The target is a calponin-homology (CH) domain-containing protein from Euteleostomi: MRLTDKTISTSLPVVDLIDAIQPGSINYDLVKTGSLSDEDKHENAKYAVSMARRIGARVYALPDDLVEVKPKMVMTVFACLMGRGMKV

The starting binder is a nanobody, numbered sequentially along its chain: QVQLAETGGGLVQPGGARTLSCAASESISFILLMGWYRQAPGKPRELVAEILRRVGTNYGDSLKGRFTISRDNAANTVNLQMNNLAPEDTALYYCNALALYNGGLNEYWGQGTQVTVSS

The site is mostly helical, with the target's L3, L12, P13, L17, F78 and M82 offering nonpolar surface beside polar T4 and T7 and acidic D16 and D19. All structures are computed, and every verdict on binding is a prediction from the modelled interface, not a measurement. Each round makes swaps in the reference, the best binder so far.

What does L52Q, in the binder's CDR2 loop, do?

Result: The variant is predicted to bind more weakly. Leucine lies against the target's L12 and P13, a greasy patch that probably suits a polar amide poorly. The new complex cannot be modelled reliably, so that explanation is tentative.

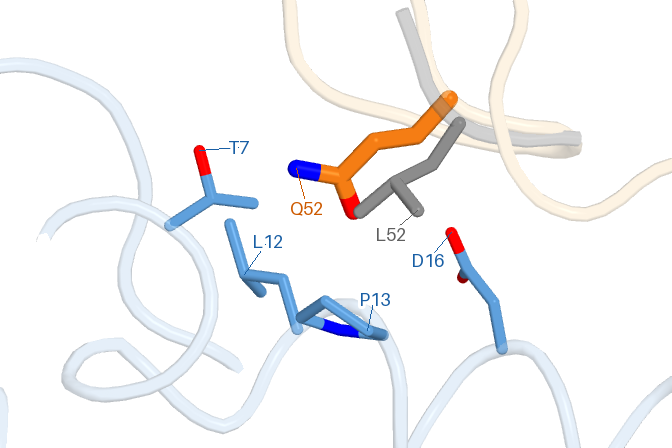
L52Q is shown near target L12 and P13, with the old side chain gray, the new one orange and target residues blue. Each close-up shows one of several predicted models, with close polar atoms joined by dashes; only those that persist from model to model count as bonds in the text.

How does F30L/L52Y/R54K/V55S, spanning CDR1 and CDR2, fare?

Result: This design is predicted to bind far more tightly and becomes the reference. L30 reaches target A20, where phenylalanine had no steady contact. Y52 keeps target L12 and P13 and extends to T7, while K54 preserves arginine's salt bridge to D19. S55 gives up valine's contacts with target Y28 and T33, but touches L12 and adds a hydrogen bond to D16. The swaps arrive together, so none can take the credit alone.

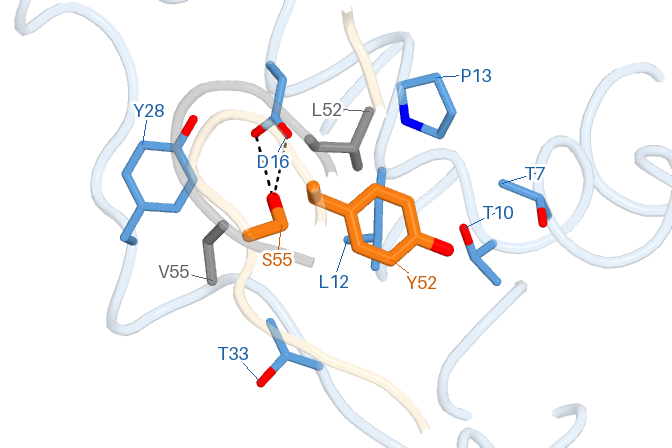
V55S and L52Y are shown with target T7, L12, P13 and D16.

What happens with L98F/L105H in CDR3?

Result: Binding is predicted to be far weaker, with no trustworthy placement of the binder. In the reference, L98 touches target P13 and L105 touches F78. A bulkier ring or a polar histidine may fit these nonpolar contacts badly, but their effects cannot be separated.

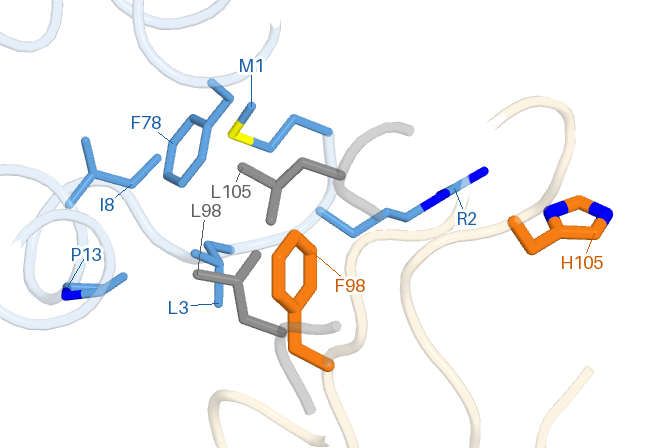
L98F and L105H are shown near target I8, P13 and F78.

What about L98I on its own?

Result: It is predicted to bind far more weakly. Position 98 trades target P13 for T4, and the binder's N58 loses target G34. Isoleucine is as greasy as leucine but branches nearer the backbone, which suggests that shape matters here.

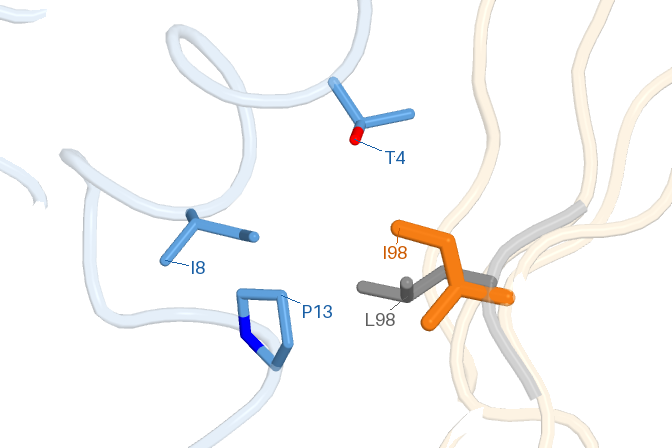
L98I is shown with target T4, I8 and P13.

How does L33Y in CDR1 change things?

Result: The variant is predicted to bind more tightly, and Y33 is carried forward. Both side chains rest against target T7, while the binder's L30 loses target A20 and E50 loses its hydrogen bond to T7. Tyrosine's ring and hydroxyl may suit this partly polar surface, though the contacts do not explain the gain.

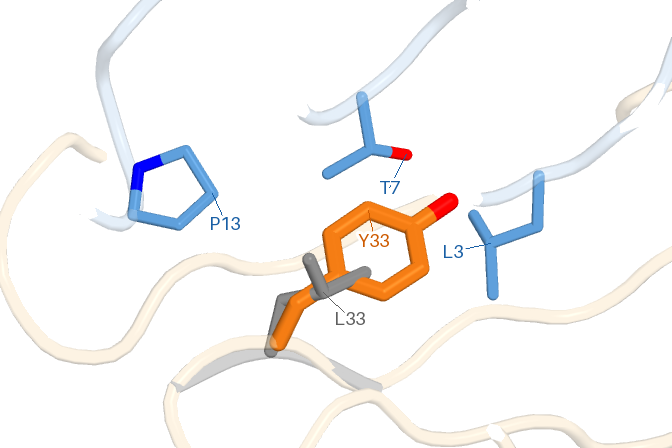
L33Y is shown with target L3, T7 and P13.

What comes of S29F/Y52L/S55P/E107R, which touches all three CDRs?

Result: The design is predicted to bind far more weakly, and its position on the target is uncertain. S29 has no steady contact to lose, but the other swaps remove the ring over target T7, L12 and P13, the serine bonded to D16 and the glutamate bonded to T4. Proline also lacks a backbone NH to donate. Any of these could contribute.

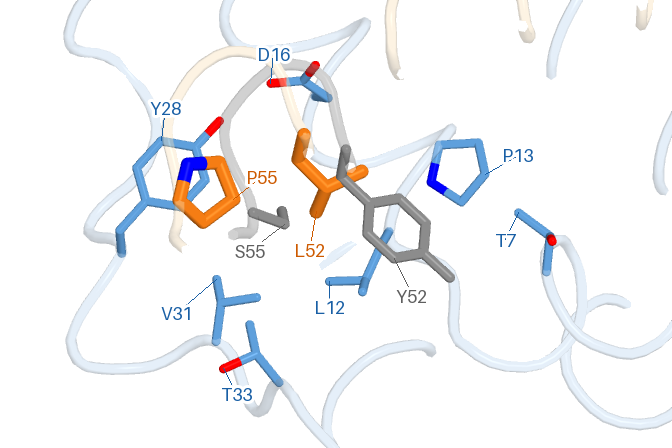
Y52L and S55P are shown near target T7, L12, P13 and D16.

What does L32I in CDR1 do?

Result: Far weaker binding is predicted. Isoleucine touches the same target residues as leucine, P13, D16 and L17. Elsewhere some contacts appear, while the binder's E107 loses its hydrogen bond to target T4. The contacts leave the large drop unexplained, though the altered branching may fit less well against the helix.

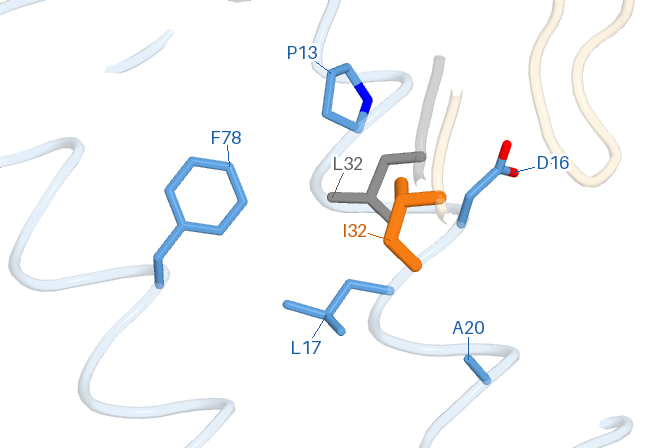
L32I is shown with target P13, D16 and L17.

How does S55I in CDR2 compare?

Result: It is predicted to bind far more weakly. Isoleucine keeps target L12 and reaches Y28 and T33, but serine's hydrogen bonds to D16 disappear. The added nonpolar contact apparently cannot make up for leaving that acidic residue less well paired.

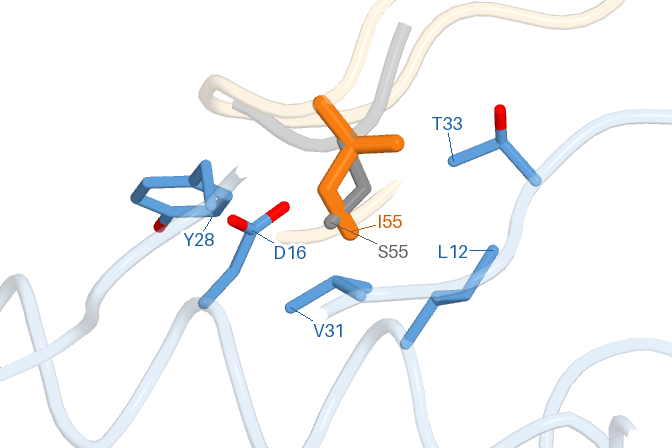
S55I is shown with target L12, D16, Y28 and T33.

What is the effect of R53N, also in CDR2?

Result: The prediction is for far weaker binding. Asparagine retains the backbone hydrogen bond to target D16 but loses arginine's salt bridge to D19 and its contact with A20. The binder's L32 also leaves target L17. A long, positive side chain seems better suited to this acidic edge.

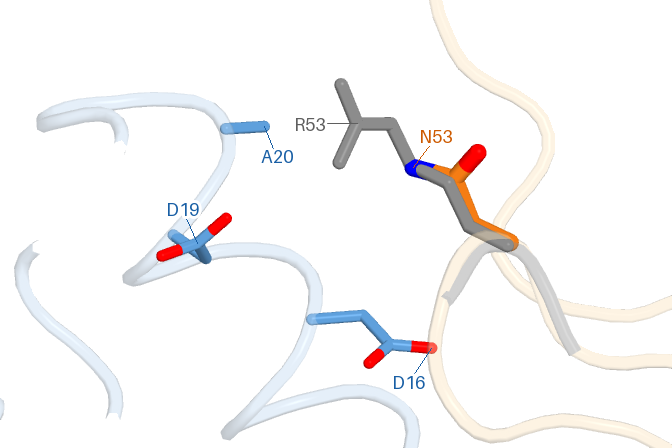
R53N is shown with target D16, D19 and A20.

What happens with E107Q in CDR3?

Result: This variant is predicted to bind more weakly. Glutamate hydrogen-bonds to target T4, whereas glutamine bonds to that residue's backbone and touches L3. The binder's L32 also loses target P13. A charged acceptor may be the better partner for threonine.

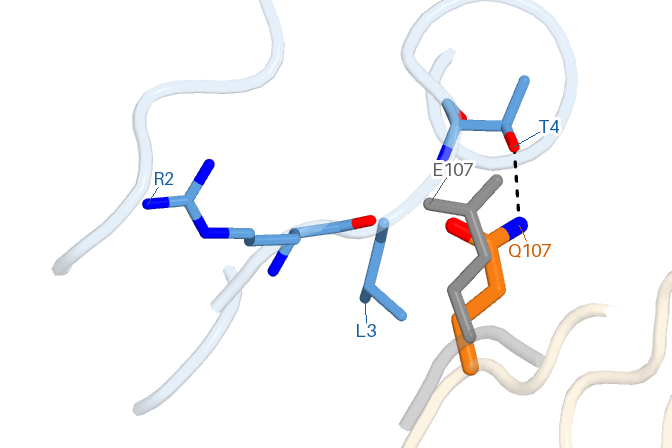
E107Q is shown with target R2, L3 and T4.

How does S55K fare?

Result: Binding is predicted to be weaker. Despite its positive charge, lysine gives up serine's bonds to target D16, reaching instead to T33 and the backbone of Y28. The binder's R53 loses its salt bridge to D19, and K54 its backbone bond to D16. A long side chain here appears to unsettle its neighbors.

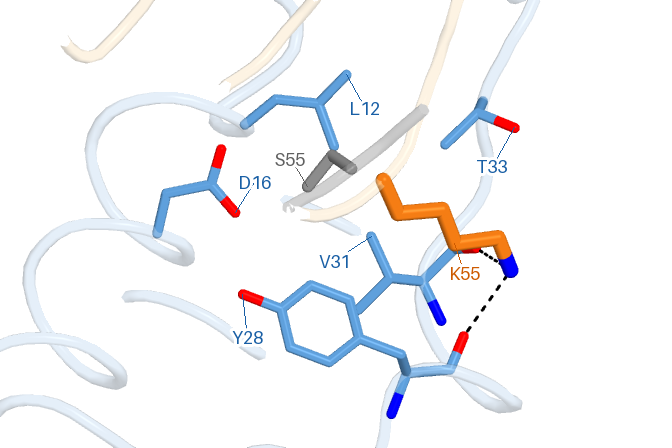
S55K is shown with target D16, Y28 and T33.

What does Y33L/Y52L, restoring two starting residues, do?

Result: The pair is predicted to bind far more weakly. L33 still touches target T7, but L52 covers only L12 and P13, and the binder's R53 loses its backbone bond to D16. The drop exceeds the earlier gain from L33Y, which suggests that Y52 contributes too.

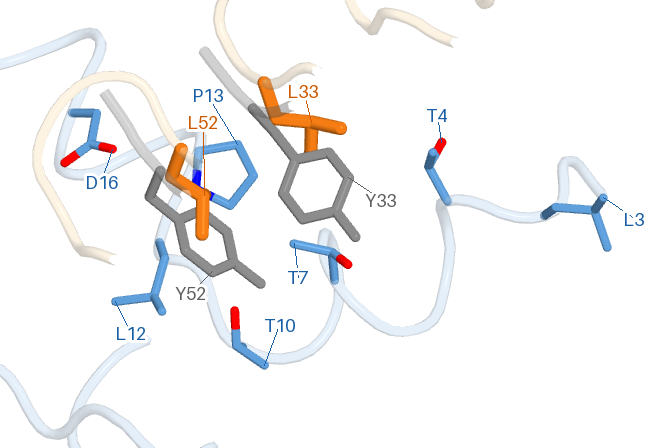
Y52L and Y33L are shown with target T7, L12 and P13.

What about Y52R/N58S, both in CDR2?

Result: Much weaker binding is predicted. Arginine retains only target L12 from tyrosine's patch, and serine lacks asparagine's contact with target G34. The binder also shifts on the target. A charged, flexible chain may cover this patch poorly, but either swap could be responsible.

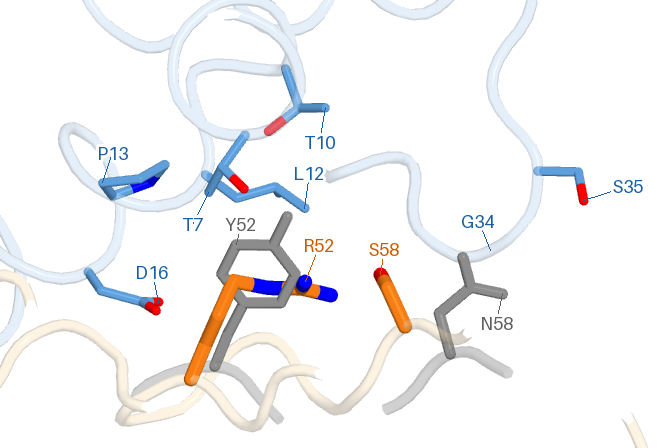
Y52R and N58S are shown with target T7, L12, P13 and G34.

How does I28N/L100I, in CDR1 and CDR3, compare?

Result: This design is predicted to bind more tightly and becomes the reference. Binder position 28 has no steady contact before or after, while I100 keeps target L17 and M82 and adds F78. The binder's N58 gains a hydrogen bond to the backbone of target S35, although R53 loses D19 and A20. Fuller nonpolar packing at 100 is a plausible cause, but neither swap is tested alone.

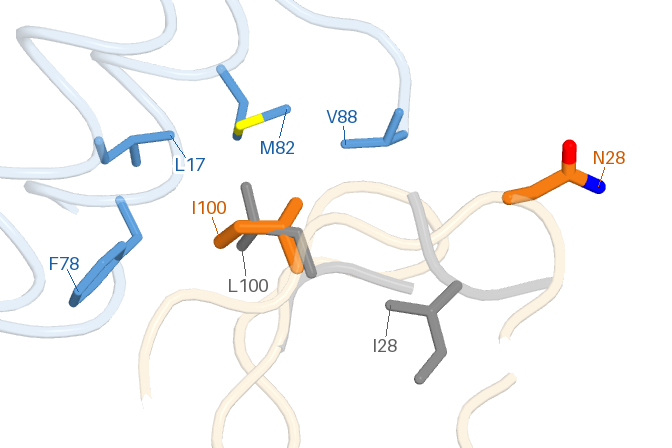
L100I and I28N are shown with target L17, F78 and M82.

What comes of K54E/N96L, in CDR2 and CDR3?

Result: It is predicted to bind far more weakly. Glutamate keeps the backbone bond to target D16 and the contact with Y28, but replaces lysine's salt bridge with a negative charge beside D19. L96 settles against target T4, which asparagine only grazes. Charge repulsion is a likely cause, though N96L may share in the loss.

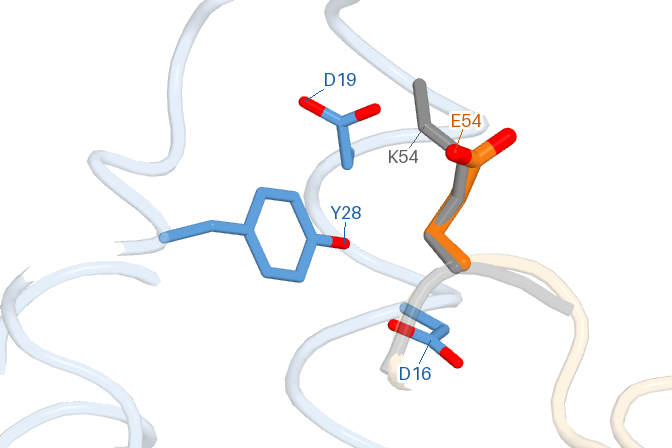
K54E is shown with target D16, D19 and Y28.

What is the effect of R53G/Y101F, in the same two loops?

Result: Binding is predicted to be far weaker, and the model settles on no dependable arrangement. In the reference, R53 lies against target D16 and bonds to it through the backbone, while Y101 has no steady contact. Glycine removes the side chain and may loosen CDR2, but Y101F cannot be excluded.

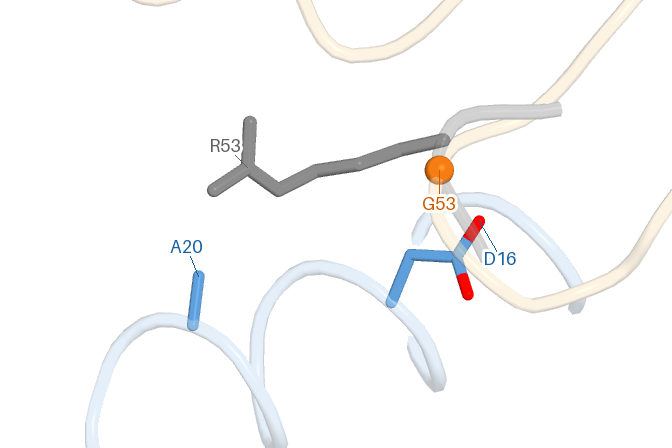
R53G is shown near target D16 and A20.

What does S55H do?

Result: The variant is predicted to bind far more weakly. Histidine leaves target L12 and D16 for Y28 and T33, and the binder's K54 loses its backbone bond to D16. As with isoleucine and lysine, the larger residue seems unable to preserve serine's hydrogen bonding.

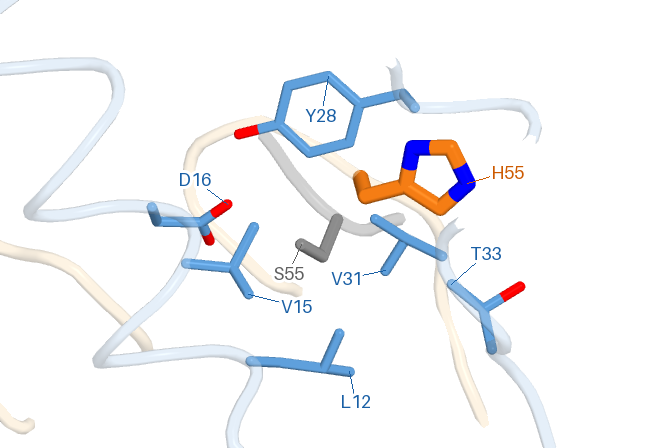
S55H is shown with target L12, D16, Y28 and T33.

How does Y33F in CDR1 fare?

Result: Weaker binding is predicted. Phenylalanine adds target T4 and P13 to tyrosine's contact with T7, yet the binder's L32 loses target D16 and N58 loses G34 and S35. The hydroxyl has no identified hydrogen bond, so it may act indirectly on how the binder sits.

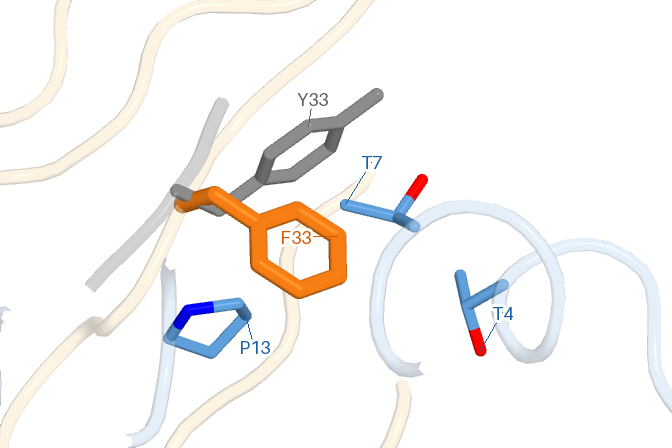
Y33F is shown with target T4, T7 and P13.

What happens with Y33L/Y52G?

Result: This pair is predicted to bind more weakly. L33 keeps target T7, but glycine vacates tyrosine's patch and only brushes D16. The binder's N58 loses target G34 and S35, while E50 gains a hydrogen bond to T7. The drop is milder than with Y33L/Y52L, though against a different reference, so side-chain size at 52 is unlikely to be the whole story.

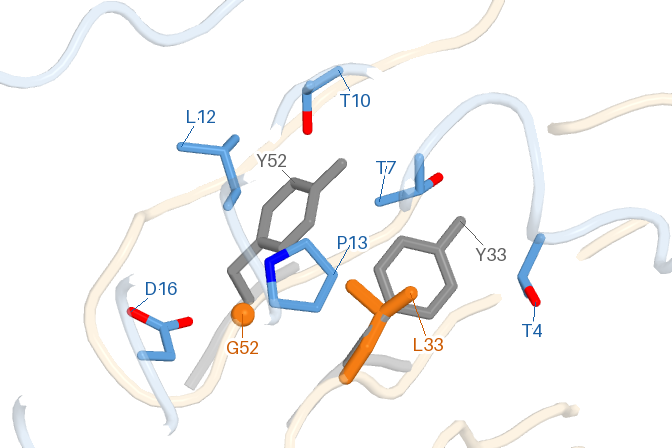
Y52G and Y33L are shown with target T7, L12, P13 and D16.

The best design overall carries I28N/F30L/L33Y/L52Y/R54K/V55S/L100I. It has a confidently modelled interface and is predicted to bind far more tightly than the start: QVQLAETGGGLVQPGGARTLSCAASESNSLILYMGWYRQAPGKPRELVAEIYRKSGTNYGDSLKGRFTISRDNAANTVNLQMNNLAPEDTALYYCNALAIYNGGLNEYWGQGTQVTVSS

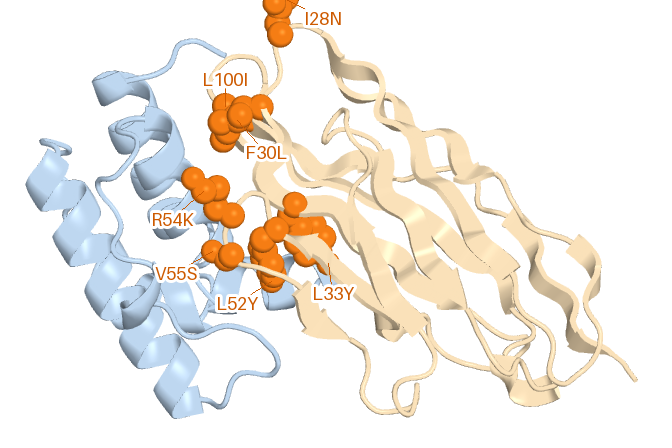
The whole final complex shows the target in pale blue and the binder in pale orange, with side chains that differ from the start as orange spheres.

For this target, the predictions favor a CDR2 that hydrogen-bonds to D16 through binder positions 53 to 55. That means arginine at 53, a positive side chain at 54 to meet target D19, and a small serine at 55. They also favor tyrosine at 52 over target T7, L12 and P13, and tyrosine at 33 against T7.

The nonpolar contacts appear sensitive to shape. The preferred binder has leucine at 32 against target P13 and L17, leucine at 98 near T4 and T7, isoleucine at 100 against L17, F78 and M82, and leucine at 105 against I8 and F78. At the edges, its E107 bonds to target T4, N58 meets G34 and S35, and framework residues Y37, R45 and W109 surround L3.

The predictions argue against larger side chains at 55, isoleucine at 32 or 98, glutamine at 52 or 107, shortening R53 and removing the hydroxyl of Y33. Less certainly, they also disfavor a negative charge facing target D19.